# Mutating a minibinder against TraR

The binder covers a mostly helical surface of the conjugal transfer protein TraR from Spirochaetia. A tyrosine and several leucines form a hydrophobic patch there, bordered by charged side chains. The binder is a 65-residue miniprotein that meets this surface with its first two helices.

Target sequence: MSPEEKEEFRHKAAEEIARLELTIASLENDTQPIAPNVSLGRLTRMDAIQNKSVAEANLNAARNRLQRIRERLDQLDSPDFQRCKICGSEVPAARILYLLDAQTCLDCATN

Starting binder sequence: SARREKAVDILIKVDDKMPPKARQAMVSAVQQSGADSLPDLVAAVYRRLPPEDREKFLELVRKAQ

Predicted complex (target, then binder):
Amino acid sequence: MSPEEKEEFRHKAAEEIARLELTIASLENDTQPIAPNVSLGRLTRMDAIQNKSVAEANLNAARNRLQRIRERLDQLDSPDFQRCKICGSEVPAARILYLLDAQTCLDCATN
Amino acid sequence: SARREKAVDILIKVDDKMPPKARQAMVSAVQQSGADSLPDLVAAVYRRLPPEDREKFLELVRKAQ
Repeated sequence: MSPEEKEEFRHKAAEEIARLELTIASLENDTQPIAPNVSLGRLTRMDAIQNKSVAEANLNAARNRLQRIRERLDQLDSPDFQRCKICGSEVPAARILYLLDAQTCLDCATN
Repeated sequence: SARREKAVDILIKVDDKMPPKARQAMVSAVQQSGADSLPDLVAAVYRRLPPEDREKFLELVRKAQ
């Protein structure tokens, strides 16, 4: 990647990291542990467990994406930065800039 | 997701034919959208694009499919 493309990646990665940090904080604030409670009906407790599971999945997905973007940002100066980790093909700079966390070519990501 | 990956690839192909000034709006919209589908990503891009670039964008998306 050119110096200009690397600087664009740094800027866009920093913006997305900041946005993800705010999203994670909001999800943590709006997500409460649901303790078992015998005063709730079984169906009501199942609904609460399902809602907590969805919220935790969203929180985990956001945290995982944040970690992947941070890792990519740390790798930016590596000579292998644009190499697919599966097949070794070049990963186009446009793909990296659009996804921020891309480590594979399109074929490996979709097959 | 594989759906999102394919949708983003279509938008990258559209990017190649858009004015360079439109690129930042397109990149930002895709990066900040969690959408998996092409229609939802197209809507996110459309909202961020300057009005003068919107018709060309929609035409190029239609052709890239």

Binder helix 1 lies against target A94, R95, Y98, L99, L106, A109 and T110. Helix 2 also touches Y98 and reaches target E8, K12, R19, R65, L97 and L100.

All structures and binding effects described here come from a prediction model, with no bench measurements behind them. Each mutant is made from and compared with the parent, meaning the best design so far.

## M26V

Binder M26, in helix 2, rests against target Y98. Swapping it for valine brings a large predicted loss, and the mutant has no reliable binding pose. Valine is shorter and less suited to helices, so it may both uncover the ring and unsettle helix 2.

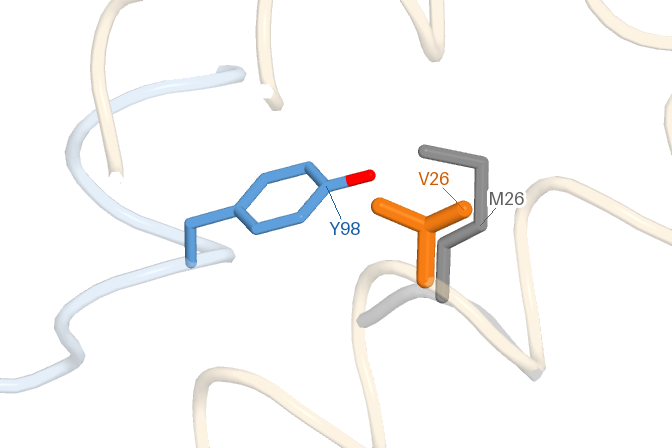
M26V overlaid on the parent's pose, with the old side chain in gray, the new one in orange and target Y98 in blue. Each close-up shows one of several predicted models, with close polar atoms joined by dashes; the text follows the consensus of the predictions, so the two can differ.

## R4A + E5A + Q32H

In the parent, binder R4 sits near the similarly charged target R65, E5 forms a salt bridge with target R95 and touches A109, and Q32 leans on target R19. With two alanines and a histidine in their places, predicted affinity falls sharply.

The model cannot place this binder with confidence. Losing the salt bridge may outweigh any relief from repulsion, though the three mutations cannot be separated.

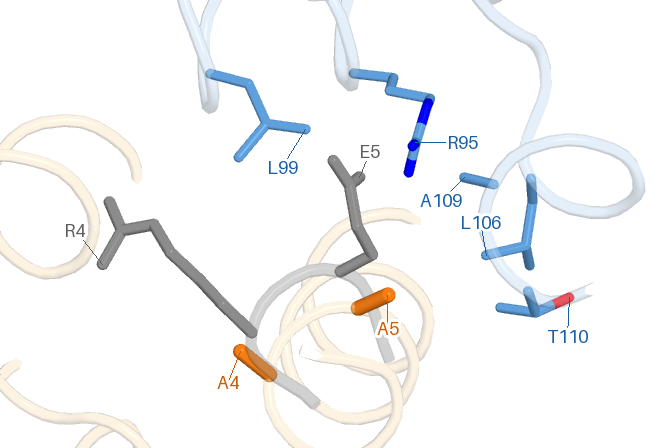
E5A and R4A with target R95, L99, L106, A109 and T110.

## E5L

Here only binder E5, the helix 1 partner of target R95, changes. With leucine, the modelled interaction gets much weaker.

L5 finds target L99, but the salt bridge is gone, as are the hydrogen bonds from binder Q24 to target E8 and K12. A hydrophobic contact appears to be a poor substitute for the charge pair.

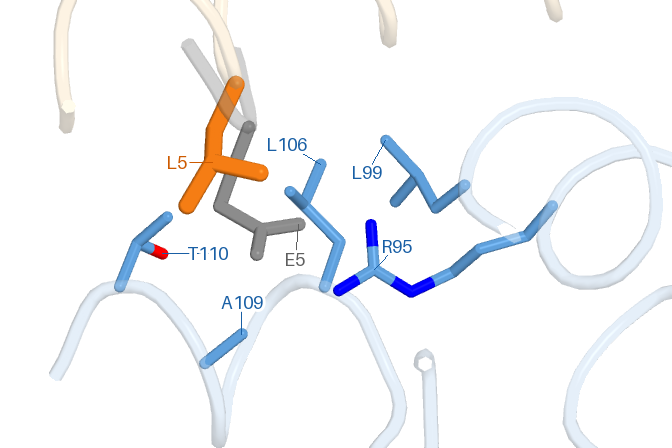
E5L among target R95, L99, L106, A109 and T110.

## E5Q + V27D + Q31S

This mutant neutralizes binder E5 opposite target R95, charges V27 where it meets target Y98, and shortens Q31. That glutamine touches target K12 and L100 and makes backbone-mediated hydrogen bonds with R65 and L97.

The result is a large predicted loss, with no dependable pose to inspect. Burying aspartate against an aromatic ring is probably costly, but all three mutations could contribute.

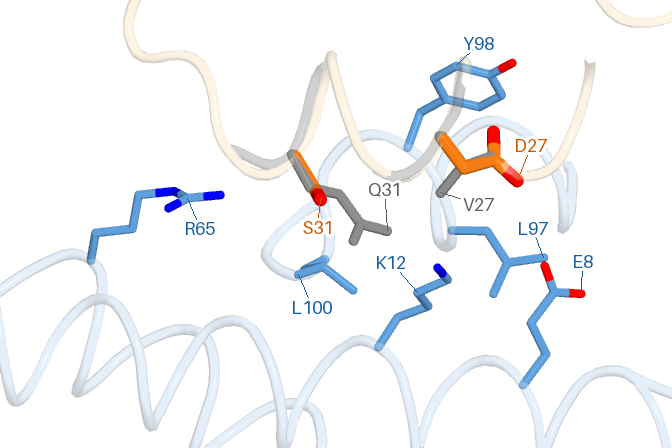
Q31S and V27D on the parent's pose, with target E8, K12, R65, L97, Y98 and L100.

## Q24E + Q31N

Both mutations are in binder helix 2. Q24, which hydrogen-bonds to target E8 and K12, becomes acidic, while Q31, between target K12, R65, L97 and L100, loses a methylene. Predicted affinity rises, and this mutant becomes the parent.

E24 forms a salt bridge with target K12, despite lying near target E15. N31 keeps the L97 backbone bond and the L100 contact. Since position 31 gains no contacts, the new charge pair is a plausible explanation, although neither mutation is tested alone.

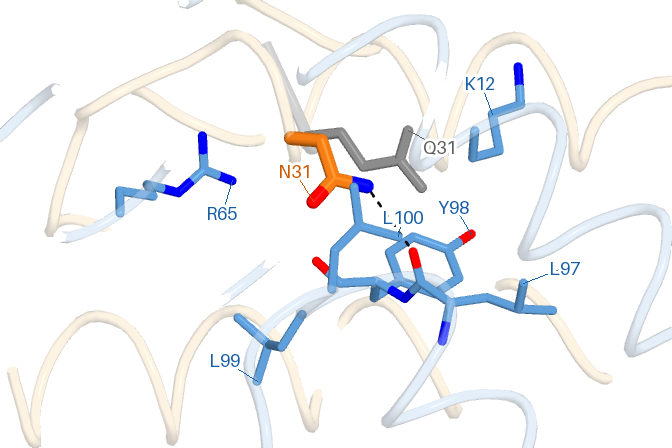
Q31N beside target K12, R65, L97, Y98, L99 and L100.

## R23K + V27L + N31I

In the new parent, binder R23 only grazes target E8, L97 and Y98. V27 sits against target K12 and Y98, and N31 bonds to the target L97 backbone and touches L100. Changing all three makes the modelled interaction far weaker.

No trustworthy pose emerges. Isoleucine cannot supply an amide's hydrogen bond, and leucine may fit differently against the ring, so either could be responsible.

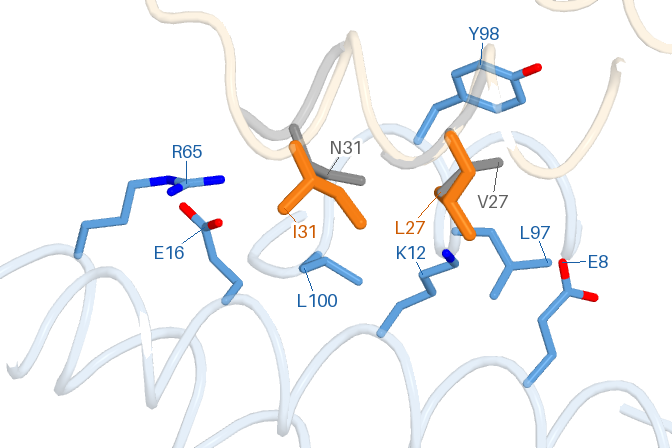
N31I and V27L on the parent's pose, with target E8, K12, E16, R65, L97, Y98 and L100.

## R4Y + E5Q + S28D

Binder R4 now brushes target L99, E5 pairs with target R95 and touches A109 and T110, and S28 hydrogen-bonds to target K12. A large predicted loss follows their replacement.

The binder's placement is too uncertain to give contacts. Aspartate could in principle pair with target K12, but any such benefit may be swamped by removing the charge at position 5.

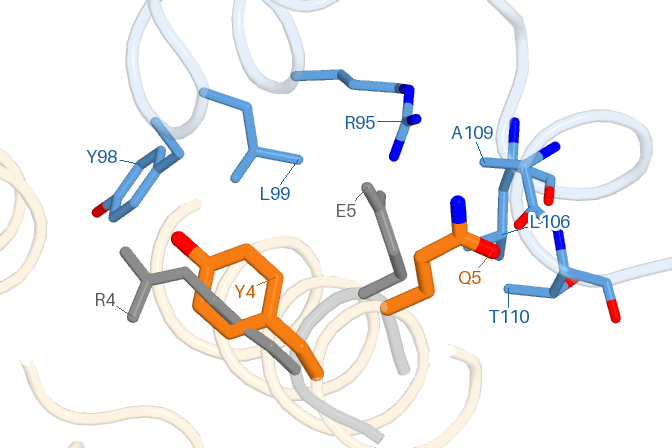
E5Q and R4Y on the parent's pose, with target R95, Y98, L99, L106, A109 and T110.

## G34P

Binder G34 lies in the loop after helix 2 and has no consistent contact with the target. Proline here gives a predicted gain and is carried forward.

P34 makes no consistent contact either, so the interface does not explain the result. Proline restricts the backbone far more than glycine and may help hold the helices in position.

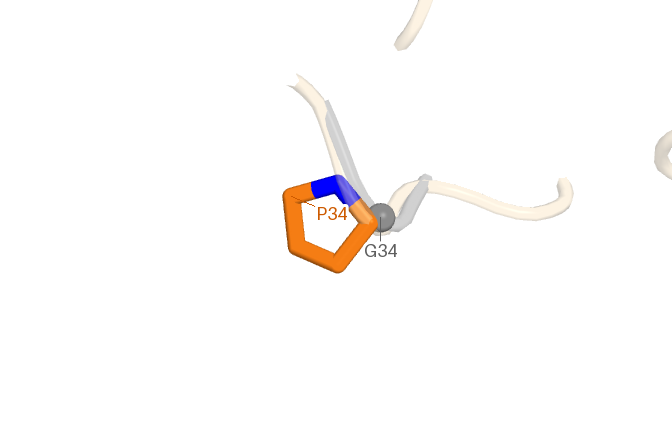
G34P in the binder loop, with no target residue close enough to be drawn.

## D15G + V27K + N31Q

Binder D15 touches and hydrogen-bonds to target Y98, V27 contacts target K12 and Y98, and N31 engages target L97 and L100. With glycine, lysine and the original glutamine at these positions, the modelled interaction gets stronger. This is the new parent.

K27 forms a salt bridge with target E8 while still lying against Y98, a job that suits lysine's hydrocarbon stem and charged tip. Q31 recovers its contacts with target K12 and R65, and binder Q32 adds a backbone hydrogen bond with target R19.

Meanwhile, G15 hardly reaches the tyrosine, and binder E24 loses its salt bridge and now lies near target E8 instead of E15. The new contacts seem to outweigh these costs, but the credit belongs to the set.

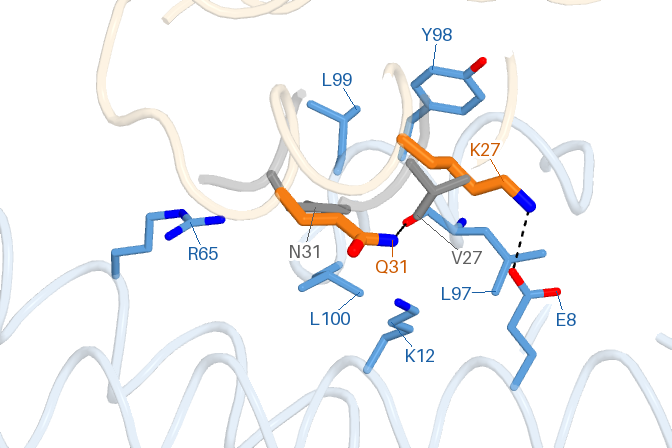
N31Q and V27K with target E8, K12, R65, L97, Y98, L99 and L100.

## A2M + G15Y

Two small helix 1 residues grow: binder A2, against target T110, and G15, at the edge of target Y98. Predicted affinity falls steeply, and the model finds no convincing pose. One or both sites may lack room for a bulky side chain.

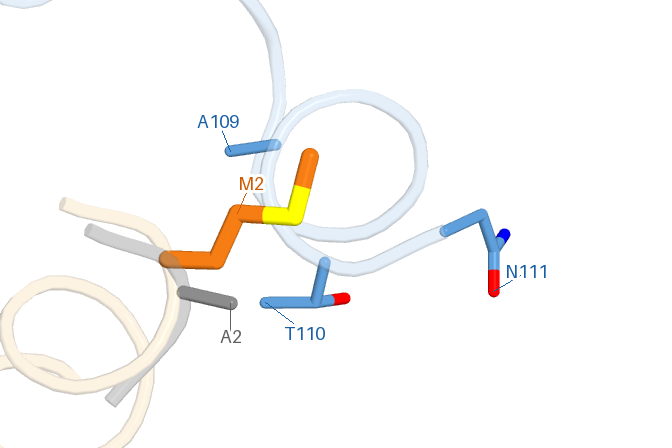
A2M on the parent's pose, near target A109, T110 and N111.

## K6T + L11M + K27E

Binder K6 rests on target T110, L11 skims target Y98, and K27 contacts both target E8 and Y98. Together, these mutations produce a large predicted loss.

E27 still touches the ring but puts a negative charge beside target E8. T6 only grazes target L106 and T110, M11 stays peripheral, and binder Q32 loses its hydrogen bond with target R19. The charge reversal is the likeliest cause, though it is not isolated.

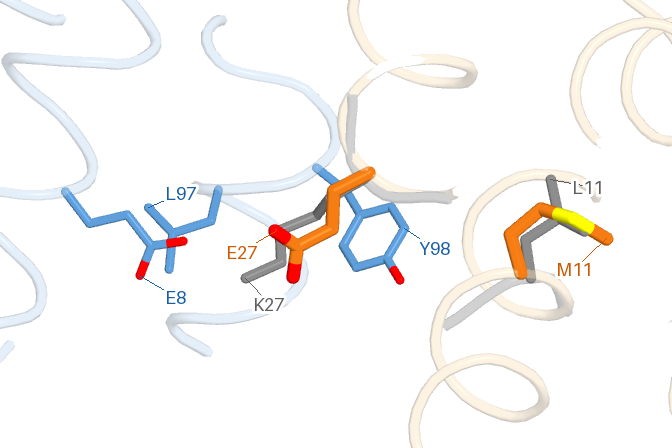
K27E and L11M with target E8, L97 and Y98.

## E5Q

Binder E5, paired with target R95 and touching A109, becomes its neutral amide with no accompanying mutation. The modelled interaction gets much weaker.

Q5 still touches target A109 and hydrogen-bonds to R95. Because shape and neighbours are nearly unchanged, this is the cleanest evidence that the negative charge itself matters. It also fits the losses predicted for the earlier mutants lacking E5.

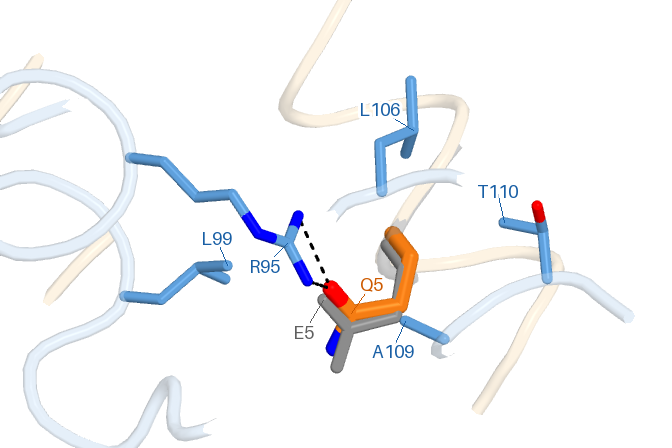
E5Q with target R95, L99, L106, A109 and T110.

## V8M + M26F

Binder V8 nestles against target Y98 and L99, while M26 has only a glancing contact with Y98 in this parent. Enlarging both sends predicted affinity far down. With no reliable pose, crowding around the tyrosine is only a reasonable guess.

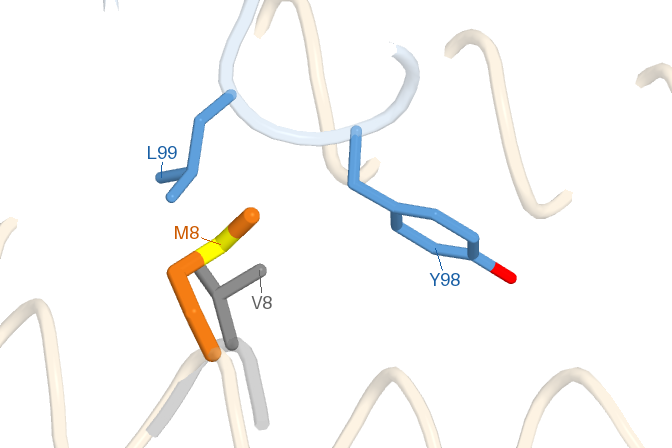
V8M on the parent's pose, beside target Y98 and L99.

## K6R

Binder K6, lying on target T110, becomes arginine. Predicted affinity is essentially unchanged, and the parent keeps lysine. R6 makes the same contact, suggesting that either long, basic side chain can serve.

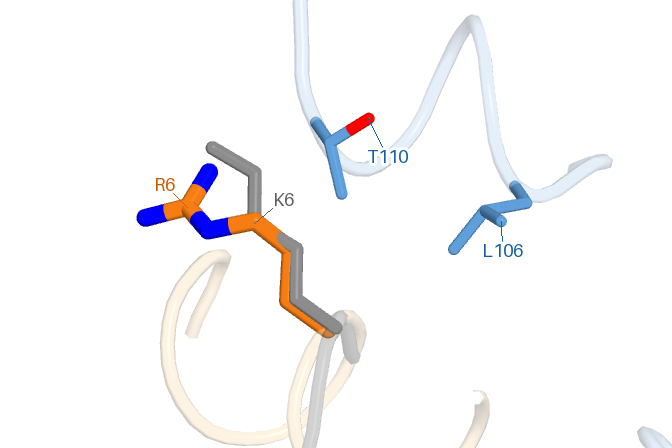
K6R with target L106 and T110.

## R4Y + D9N + I12K

Along binder helix 1, R4 is near target R65, D9 touches target L106, and I12 fits against target A94, R95 and Y98. This combination gives a large predicted loss.

The binder adopts a different pose. Y4 contacts target P92, R95 and L106 and hydrogen-bonds to R95, while N9 scarcely reaches target A94. The binder's new K12 pairs with target E8 and touches Y98. Charging a hydrophobic anchor may drive the shift, and attractive new contacts need not repay the loss of the old arrangement.

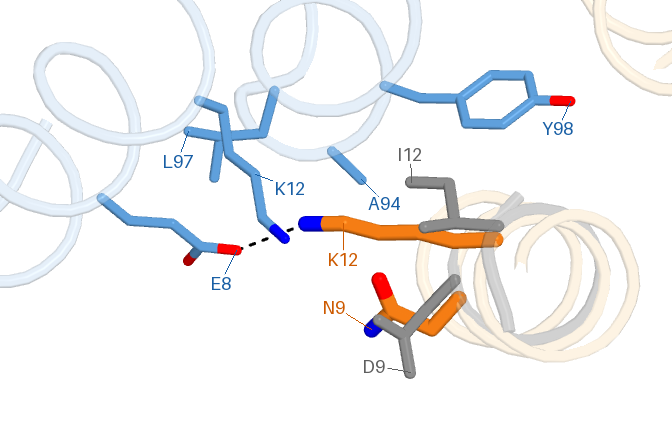
I12K and D9N with the parent overlaid on the mutant's pose, showing target E8, K12, A94, L97 and Y98.

## S28R

Binder S28, in helix 2, only lightly touches target K12 in this parent. Arginine leaves the modelled interaction about the same and is not kept. R28 lies near the positive target K12, but its flexibility may let it limit the repulsion by reaching into solvent.

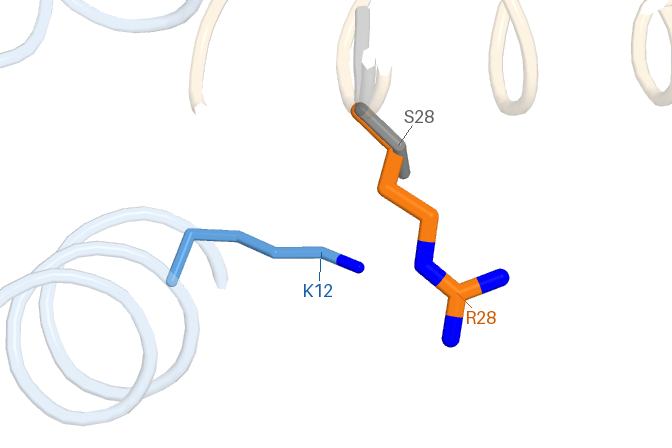
S28R beside target K12.

## What TraR wants from a binder

The best design is the parent produced by D15G + V27K + N31Q. It differs from the start by D15G + Q24E + V27K + G34P, has a confidently modelled interface, and represents a large predicted gain overall.

Final binder sequence: SARREKAVDILIKVGDKMPPKAREAMKSAVQQSPADSLPDLVAAVYRRLPPEDREKFLELVRKAQ

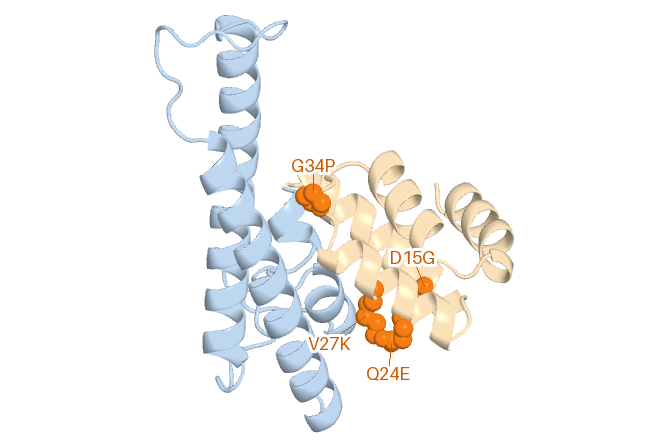
The final complex, with the target in pale blue, the binder in pale orange and side chains that differ from the start as orange spheres.

The predictions favor a hydrophobic core around target Y98, flanked by matched charges. Binder V8, I12 and V30 supply the core with modest aliphatic side chains. The best-supported requirement is glutamate at binder position 5, opposite target R95. Lysine at 27 appears well suited to spanning target Y98 and E8, and an amide at 31 bonds to the target L97 backbone, though both conclusions rest on combined mutations. Away from the interface, proline is favored at loop position 34, and binder positions 6 and 28 tolerate arginine.

The predictions argue against neutralizing binder E5 or, at least in the starting design, shortening M26 to valine. More tentatively, they disfavor an acid at binder position 27, a charge at 12, loss of the amide at 31, and extra bulk at 2, 8, 15 or 26.